# A nanobody against a PRC-barrel domain-containing protein

The target is a PRC-barrel domain-containing protein from Eubacterium.

Target sequence: MKASNLLNTQVFLENDTRLRGLVRDIRVRDHKIDCLVLSEGGLFSKAQIIFPSDIIEVDYDHVTLGGDKGITKLSAKEMKARLADSYSIVNTPVKDVDGKRFAKVADATVSKDFKVQEYDLSRSFFDDLDYGYSLVAAEHMTYHDKSLNYDRDMLEMDRTHREGGILEKVLGEEHHENITG

Starting nanobody, numbered sequentially along the chain: QVQLVESGGGSVQAGGSLRLSCAASGSISSFWGMAWFRQAPGKGREGVAVIGLNAKYADAVKGRFTISQDNAKNTLYLQMNSLKPEDTAMYYCAAHDGVVRRTEIFSPSSYKYWGQGTQVTVSS

Structure prediction before any mutation:
Amino acid sequence: MKASNLLNTQVFLENDTRLRGLVRDIRVRDHKIDCLVLSEGGLFSKAQIIFPSDIIEVDYDHVTLGGDKGITKLSAKEMKARLADSYSIVNTPVKDVDGKRFAKVADATVSKDFKVQEYDLSRSFFDDLDYGYSLVAAEHMTYHDKSLNYDRDMLEMDRTHREGGILEKVLGEEHHENITG
Amino acid sequence: QVQLVESGGGSVQAGGSLRLSCAASGSISSFWGMAWFRQAPGKGREGVAVIGLNAKYADAVKGRFTISQDNAKNTLYLQMNSLKPEDTAMYYCAAHDGVVRRTEIFSPSSYKYWGQGTQVTVSS
């Protein structure tokens, strides 16, 4: 599943028709979903987050929470600490082996156990439009200094899968059986 | 390329039990939904059991069938107990890797990957 499918998704408790909020952000730590953010809070309101272990259902429009621990409220101090130890699935900078920023995270592929398998990297507007995002296995990424750090040569990335490009979608649909890897 | 291969079908007397297995060529943790479907002769393919984060069942099989998955073995299971002649069908394993509306989780059109099926025959 693409992590972007969870953004702006409606949150409900089990056996309750009342909307509890929308997923506003997805936080990652060690290539695992740390939490879903409903509200970062403010001066007079607590932050509201969801742990993956409290999710009992994910469908097209909804995230459903089970048990009595559905939505966790955090003080500003607690939320600040959680944000410091995690990164957003979207817009996190990506650096090469020389420490040069060359991309940002646009999306990710998340497994059913809430692990990030691949990152979708946005390199430039025109490259993304023509050829789509670069798909990079999470095992080639290490988070430090507020960035994901790619441990491979950029030539290896240029040989990886691309997804979401207009040209690739058209050609890939006609040649899927012969080109997919 | 994902491949799904069913096994464990066969013939059994009414009241008997069978366990179906579905082996996947890739990691089944990448699938956000897996299911068992069945098709009796002259009928459409119908959903029997689905497993997302939790299991859900068709009314006809509730309390008799149990869907489960073993991620370490890349295998989906269907435990079928108290079998009836009406359970006679070709059983298919199916999977999707996206998100599906909860009202469509028993629809064949919601599933991208399919096995070839295994026959289950329940004699009276």
């Amino acid at each position: 599943m693409k992590a972007s499918n969870l953004l702006n998704t409606q949150v409900f408790l089990e056996n309750d028709t009342r909307l509890r909020g929308l997923v506003r952000d997805i936080r990652v730590r060690d290539h695992k979903i740390d939490c879903l953010v409903l509200s970062e809070g403010g001066l007079f309101s607590k932050a509201q987050i969801i742990f993956p272990s409290d999710i009992i259902e994910v469908d097209y429009d909804h995230v459903t929470l089970g048990g009595d621990k559905g939505i966790t409220k955090l003080s500003a101090k607690e939320m600040k600490a959680r944000l410091a130890d995690s990164y957003s699935i979207v817009n996190t900078p990506v650096k090469d082996v020389d420490g040069k920023r060359f991309a940002k995270v646009a999306d990710a592929t998340v497994s059913k156990d809430f692990k990030v398998q691949e990152y979708d990297l946005s390199r430039s507007f025109f490259d993304d439009l023509d050829y789509g995002y670069s798909l990079v296995a999470a095992e080639h990424m290490t988070y430090h200094d507020k960035s994901l750090n790619y441990d491979r040569d950029m030539l290896e990335m240029d040989r990886t899968h691309r997804e979401g490009g207009i040209l690739e979608k058209v050609l890939g649909e006609e040649h899927h059986e012969n080109i997919t890897g | 390329q994902v491949q799904l291969v069913e096994s464990g079908g066969g013939s059994v007397q009414a009241g008997g039990s069978l366990r179906l297995s579905c082996a996947a060529s890739g990691s089944i943790s990448s699938f956000w939904g897996m299911a068992w479907f069945r098709q009796a002769p002259g009928k459409g393919r119908e959903g029997v059991a689905v497993i997302g984060l939790n299991a859900k069942y068709a009314d006809a099989v509730k309390g008799r069938f149990t869907i489960s998955q073993d991620n370490a073995k890349n295998t989906l299971y269907l435990q079928m107990n108290s079998l009836k002649p009406e359970d006679t069908a070709m059983y298919y394993c199916a999977a999707h890797d996206g998100v599906v509306r909860r009202t469509e989780i028993f629809s064949p059109s919601s599933y991208k990957y399919w096995g070839q099926g295994t026959q289950v025959t329940v004699s009276s």

All structures and binding outcomes here are computed predictions, and none comes from an assay.

## CDR1 and the target's Val110 to Phe114 stretch

The first candidate changes the binder's tryptophan 32 to serine. Trp32 rests against target Met1, Val58, Val110, Ser111, Lys112 and Phe114, and hydrogen-bonds to the Val110 backbone. Predicted binding is far weaker, and no reliable pose emerges. Serine is probably too small to replace the buried ring.

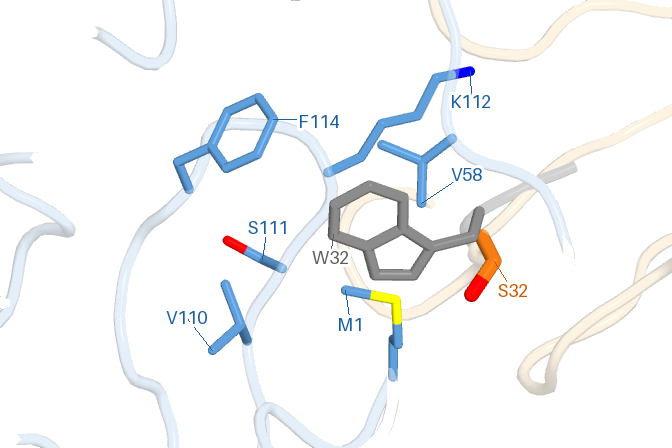
Tryptophan 32 (gray) to serine (orange), overlaid on the starting pose, with target residues including Met1, Val58 and Phe114 in blue. In every panel, a dashed line is a polar contact in that particular model; the text counts only contacts that most of the models share.

The next edit is serine 29 to threonine. Ser29 shares a backbone-to-backbone hydrogen bond with target Lys112. This candidate ranks better and becomes the parent, the design on which further edits are made. Thr29 keeps the bond and also packs against target Asp113, so the added methyl group likely extends the contact surface.

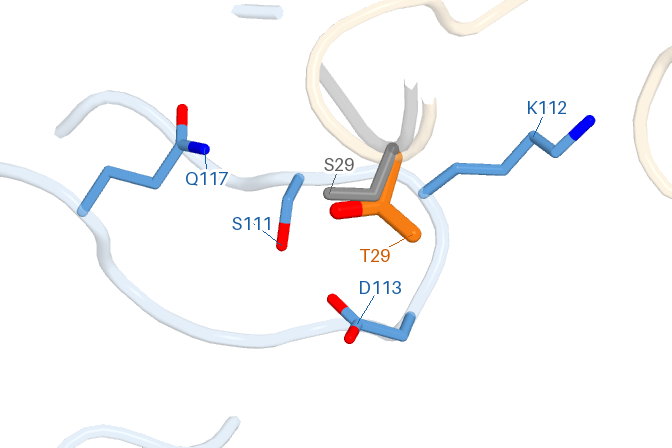
Serine 29 to threonine, beside target Lys112 and Asp113.

## CDR3 and the target's acidic strand

Histidine 96 to aspartate alters a binder residue with no steady target contact. Predicted affinity is lower. Asp96 makes no lasting contact either, while binder Val99 trades target Asn5 and Tyr60 for Val58. These contacts do not clearly explain the loss.

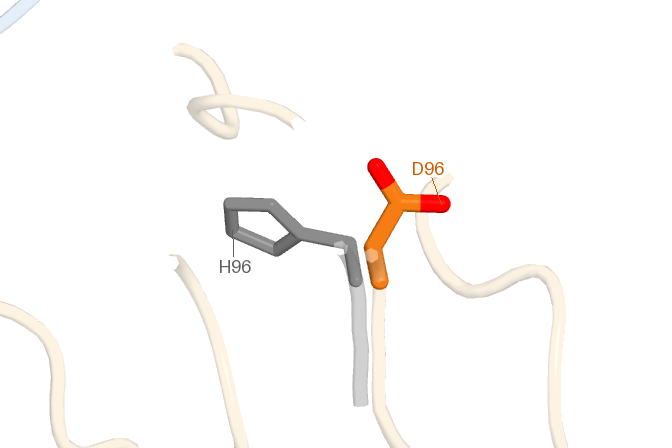
Histidine 96 to aspartate, with no target residue close enough to draw.

Another candidate changes arginine 102 to proline. Arg102 forms salt bridges with target Glu57 and Asp59, lies against Asp59 and hydrogen-bonds to His62. The candidate ranks far worse and cannot be placed with confidence. Proline removes the charge that suits this acidic strand and may also distort the loop.

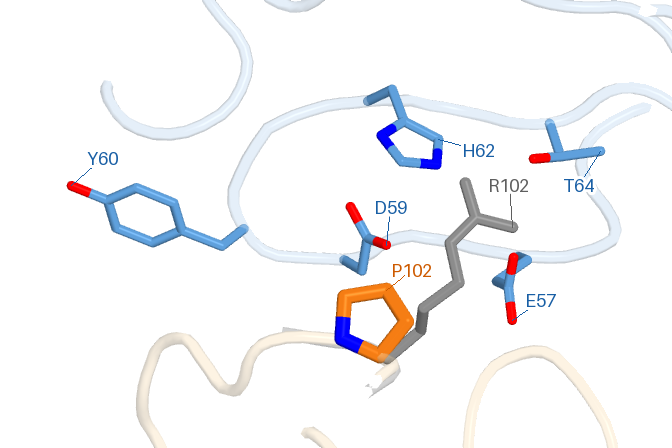
Arginine 102 to proline on the parent's pose, near target Glu57, Asp59 and His62.

## The face formed by CDR1 and CDR2

Phenylalanine 31 to leucine replaces a binder residue that only grazes target Lys112. Predicted binding is much weaker, with no dependable pose. So slight a contact cannot explain this, but the ring may support the loop that presents Trp32.

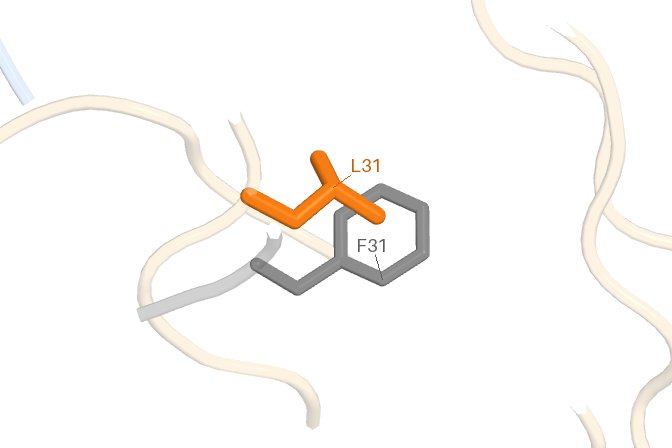
Phenylalanine 31 to leucine, with no target residue in drawing range.

In CDR2, leucine 53 to lysine changes a side chain nestled against target Ile55, Ile56, Glu57, Lys112 and Phe114. The result ranks far below the parent, and its placement is uncertain. Burying a charge in this largely nonpolar patch is probably costly.

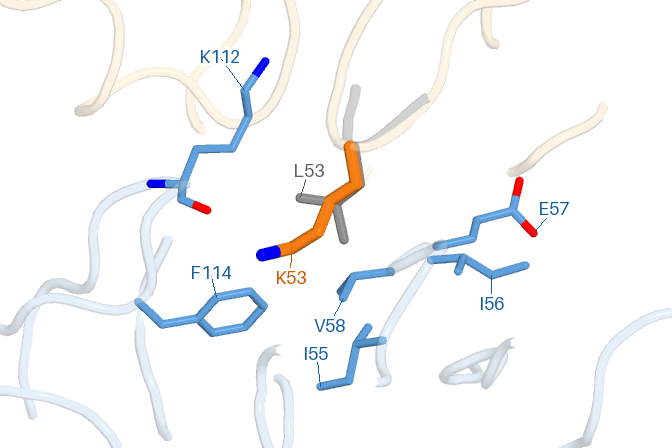
Leucine 53 to lysine on the parent's pose, among target Ile55, Ile56, Glu57 and Phe114.

Tryptophan 32 to methionine puts a flexible, nonpolar chain where the indole spans target Met1, Val58 and the Val110 stretch. Predicted affinity is far lower. Met32 touches only Met1 and Lys112 and lacks the bond to Val110, which suggests that hydrophobicity alone is insufficient.

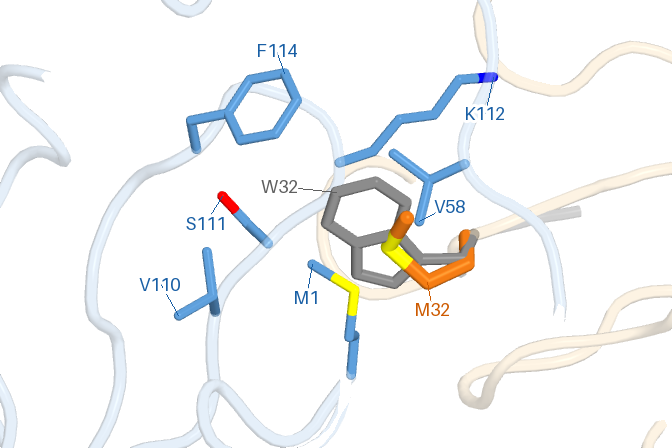
Tryptophan 32 to methionine, with target Met1, Val58, Val110 and Lys112.

Next comes lysine 56 to phenylalanine, at a binder position that forms a salt bridge with target Glu57. The candidate ranks much worse and has no trustworthy pose. A neutral ring cannot pair with the carboxylate, a likely cause of the decline.

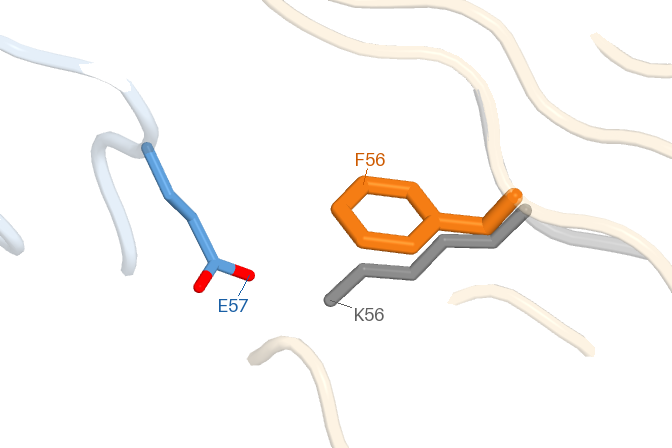
Lysine 56 to phenylalanine, beside target Glu57.

Tryptophan 32 to tyrosine substitutes another aromatic group for the one that packs between target Met1 and Phe114 and bonds to Val110. Binding is predicted to be far weaker, and no convincing complex results. The smaller phenol probably cannot match both the indole's packing and its hydrogen-bond geometry.

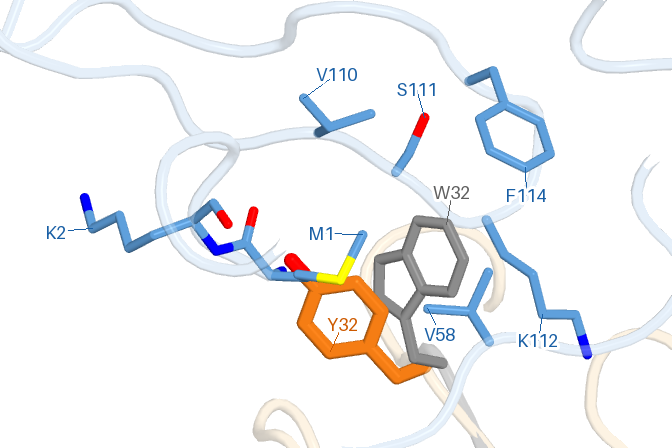
Tryptophan 32 to tyrosine on the parent's pose, near target Met1, Val110 and Phe114.

## The binder's loops around target Val58 and Lys112

Glycine 52 to glutamate adds a side chain where the binder's backbone hydrogen-bonds to target Lys112. Predicted affinity falls steeply, and the pose is unresolved. Although glutamate could in principle pair with lysine, there may be no room for it.

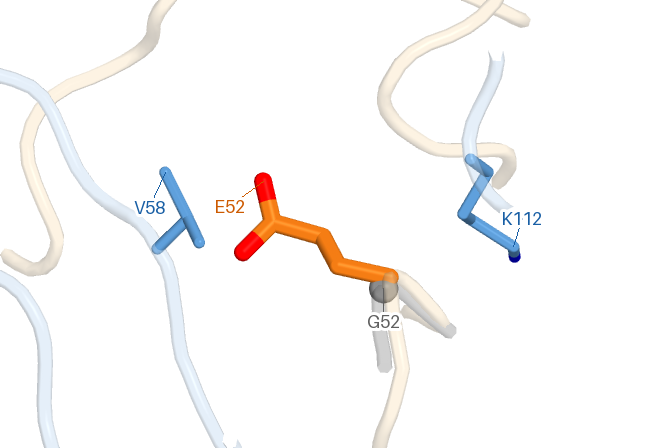
Glycine 52 to glutamate on the parent's pose, near target Val58 and Lys112.

In CDR3, glycine 98 to arginine changes a residue without a persistent target contact. This candidate ranks worse. Arg98 finds no steady partner, and binder Val99 leaves target Asn5 and gains Val58. The contacts leave the cause unclear, though the loop may need glycine's flexibility.

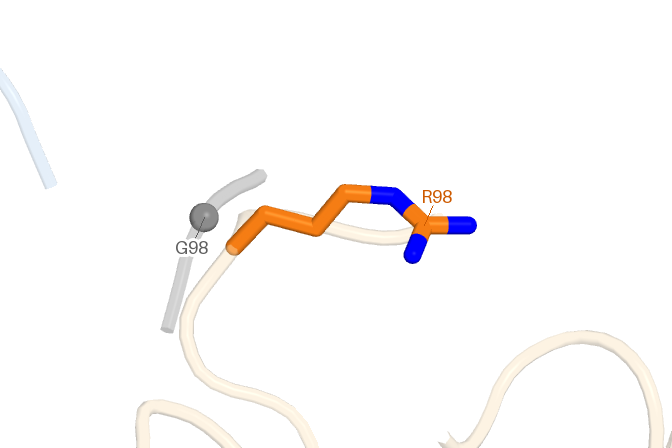
Glycine 98 to arginine, with no target residue near enough to show.

Glycine 52 to arginine places a long, basic side chain at the backbone link to target Lys112. Predicted binding is far weaker than the parent's. The binder adopts a different pose, in which Arg52 packs against target Asn5 and Tyr60 and hydrogen-bonds to their backbones and to Thr9. These contacts probably reflect displacement from a site that cannot accommodate arginine.

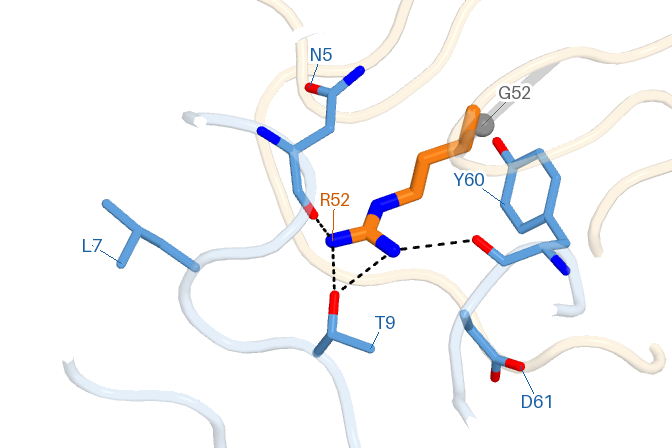
Glycine 52 to arginine, with the parent overlaid on the candidate's pose near target Asn5, Thr9 and Tyr60.

Tryptophan 32 to arginine exchanges the ring lying against target Met1, Val58, Val110 and Phe114 for a flat, charged group. The candidate ranks far worse, without a credible pose. Arginine can donate hydrogen bonds, but its charge likely suits these nonpolar neighbors poorly.

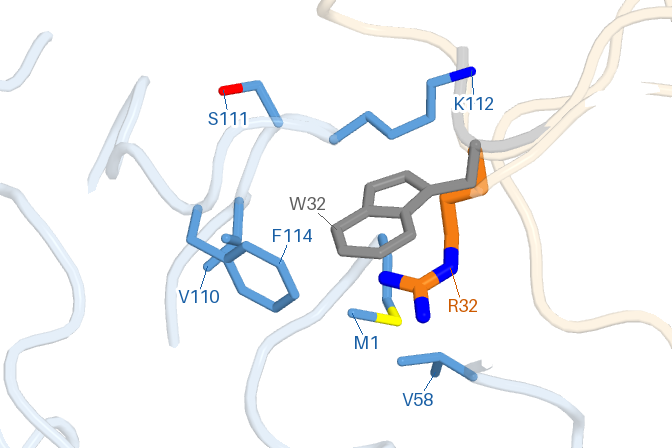
Tryptophan 32 to arginine on the parent's pose, among target Met1, Val58, Val110 and Phe114.

Glycine 33 to leucine enlarges the adjacent binder residue, which has no stable contact with the target. Predicted affinity is higher, and this candidate, carrying Thr29 and Leu33, becomes the parent.

Leu33 makes no steady target contact itself. Elsewhere, binder Val100 gains a backbone-to-backbone hydrogen bond with target Tyr60, and the backbone of binder Ile51 recovers a bond to target Lys112 seen in the starting design. Binder Leu53 loses its packing against Lys112, and Val99 trades target Asn5 and Tyr60 for Val58. That same trade accompanies the unfavorable Asp96, so the benefit more plausibly comes from leucine settling the loops for backbone bonding.

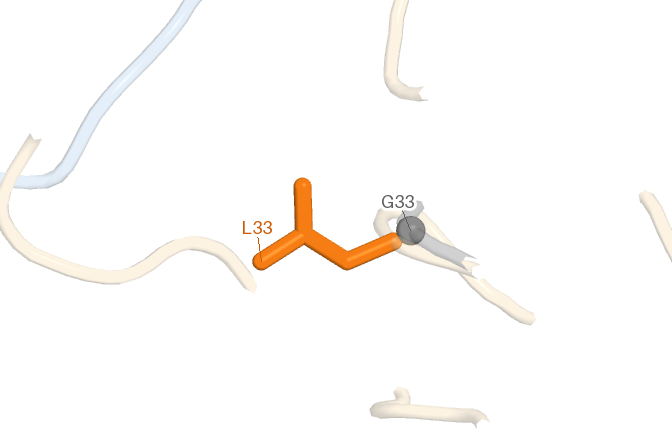
Glycine 33 to leucine, with no target residue close enough to appear.

Isoleucine 51 to phenylalanine alters a binder residue that reaches target Lys112 through its backbone. The ranking is essentially unchanged, and the parent keeps Ile51. Phe51 retains the bond, and binder Leu53 again touches Lys112. A backbone contact probably depends little on which of these side chains is present.

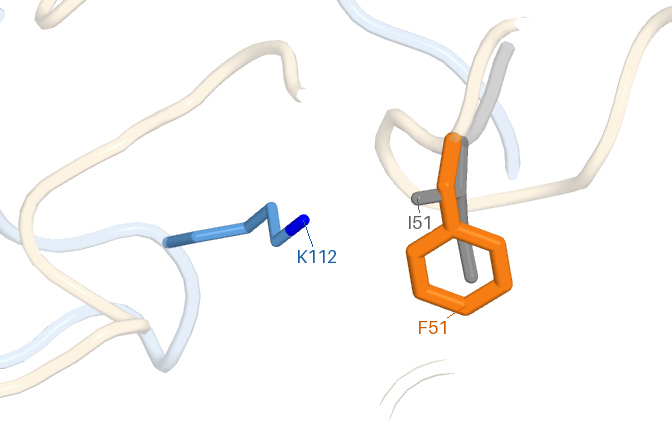
Isoleucine 51 to phenylalanine, beside target Lys112.

Glycine 52 to arginine returns, now on the Leu33 parent, where Gly52 still bonds to target Lys112. Predicted binding is again much weaker, this time with no reliable placement. Leu33 apparently opens no space for arginine.

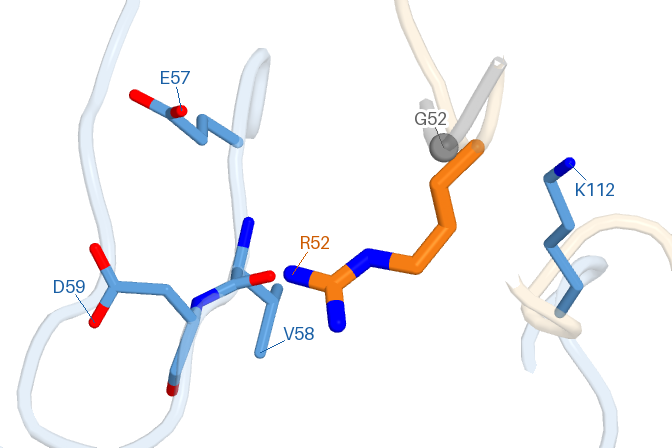
Glycine 52 to arginine on the parent's pose, near target Glu57, Val58, Asp59 and Lys112.

Glycine 52 to tyrosine brings an uncharged ring to the same backbone contact with target Lys112. It ranks far worse, and the binding mode is uncertain. Since acidic, basic and aromatic replacements all fare badly, the likely constraint is space or backbone shape.

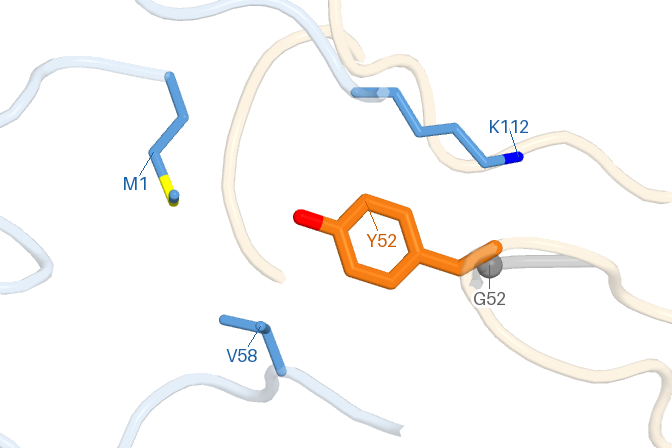
Glycine 52 to tyrosine on the parent's pose, near target Met1, Val58 and Lys112.

## The interface as a whole

The best design combines serine 29 to threonine with glycine 33 to leucine. It ranks far better than the starting nanobody, and its interface is predicted with confidence.

Final sequence: QVQLVESGGGSVQAGGSLRLSCAASGSITSFWLMAWFRQAPGKGREGVAVIGLNAKYADAVKGRFTISQDNAKNTLYLQMNSLKPEDTAMYYCAAHDGVVRRTEIFSPSSYKYWGQGTQVTVSS

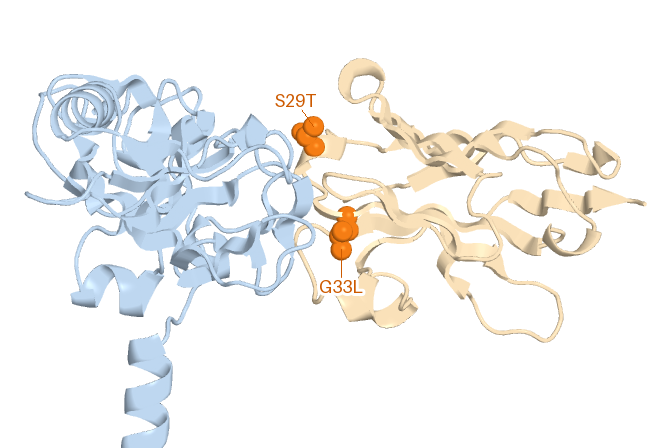
The final complex, with the target pale blue, the binder pale orange and the side chains of Thr29 and Leu33 as orange spheres.

The predictions favor a binder with a nonpolar center: tryptophan at 32, covering target Met1, Val58 and Phe114 while bonding to Val110, and leucine at 53 against target Ile55 and Ile56. Beside it they favor positive charges, with binder Lys56 and Arg102 meeting the target's acidic strand at Glu57 and Asp59. Binder Arg101 also pairs with target Asp61, though no edit tests it.

Backbone hydrogen bonds to target Met1, Tyr60 and Lys112 complete the modelled interface. Threonine at binder position 29 adds packing, leucine at 33 appears to help indirectly, and position 51 accepts isoleucine or phenylalanine. The predictions argue against replacing Trp32, adding bulk at Gly52, putting a charge at 53 or removing the salt bridges. They also favor keeping Phe31, His96 and Gly98, where the edits tried lower predicted affinity even though these residues have little or no contact with the target.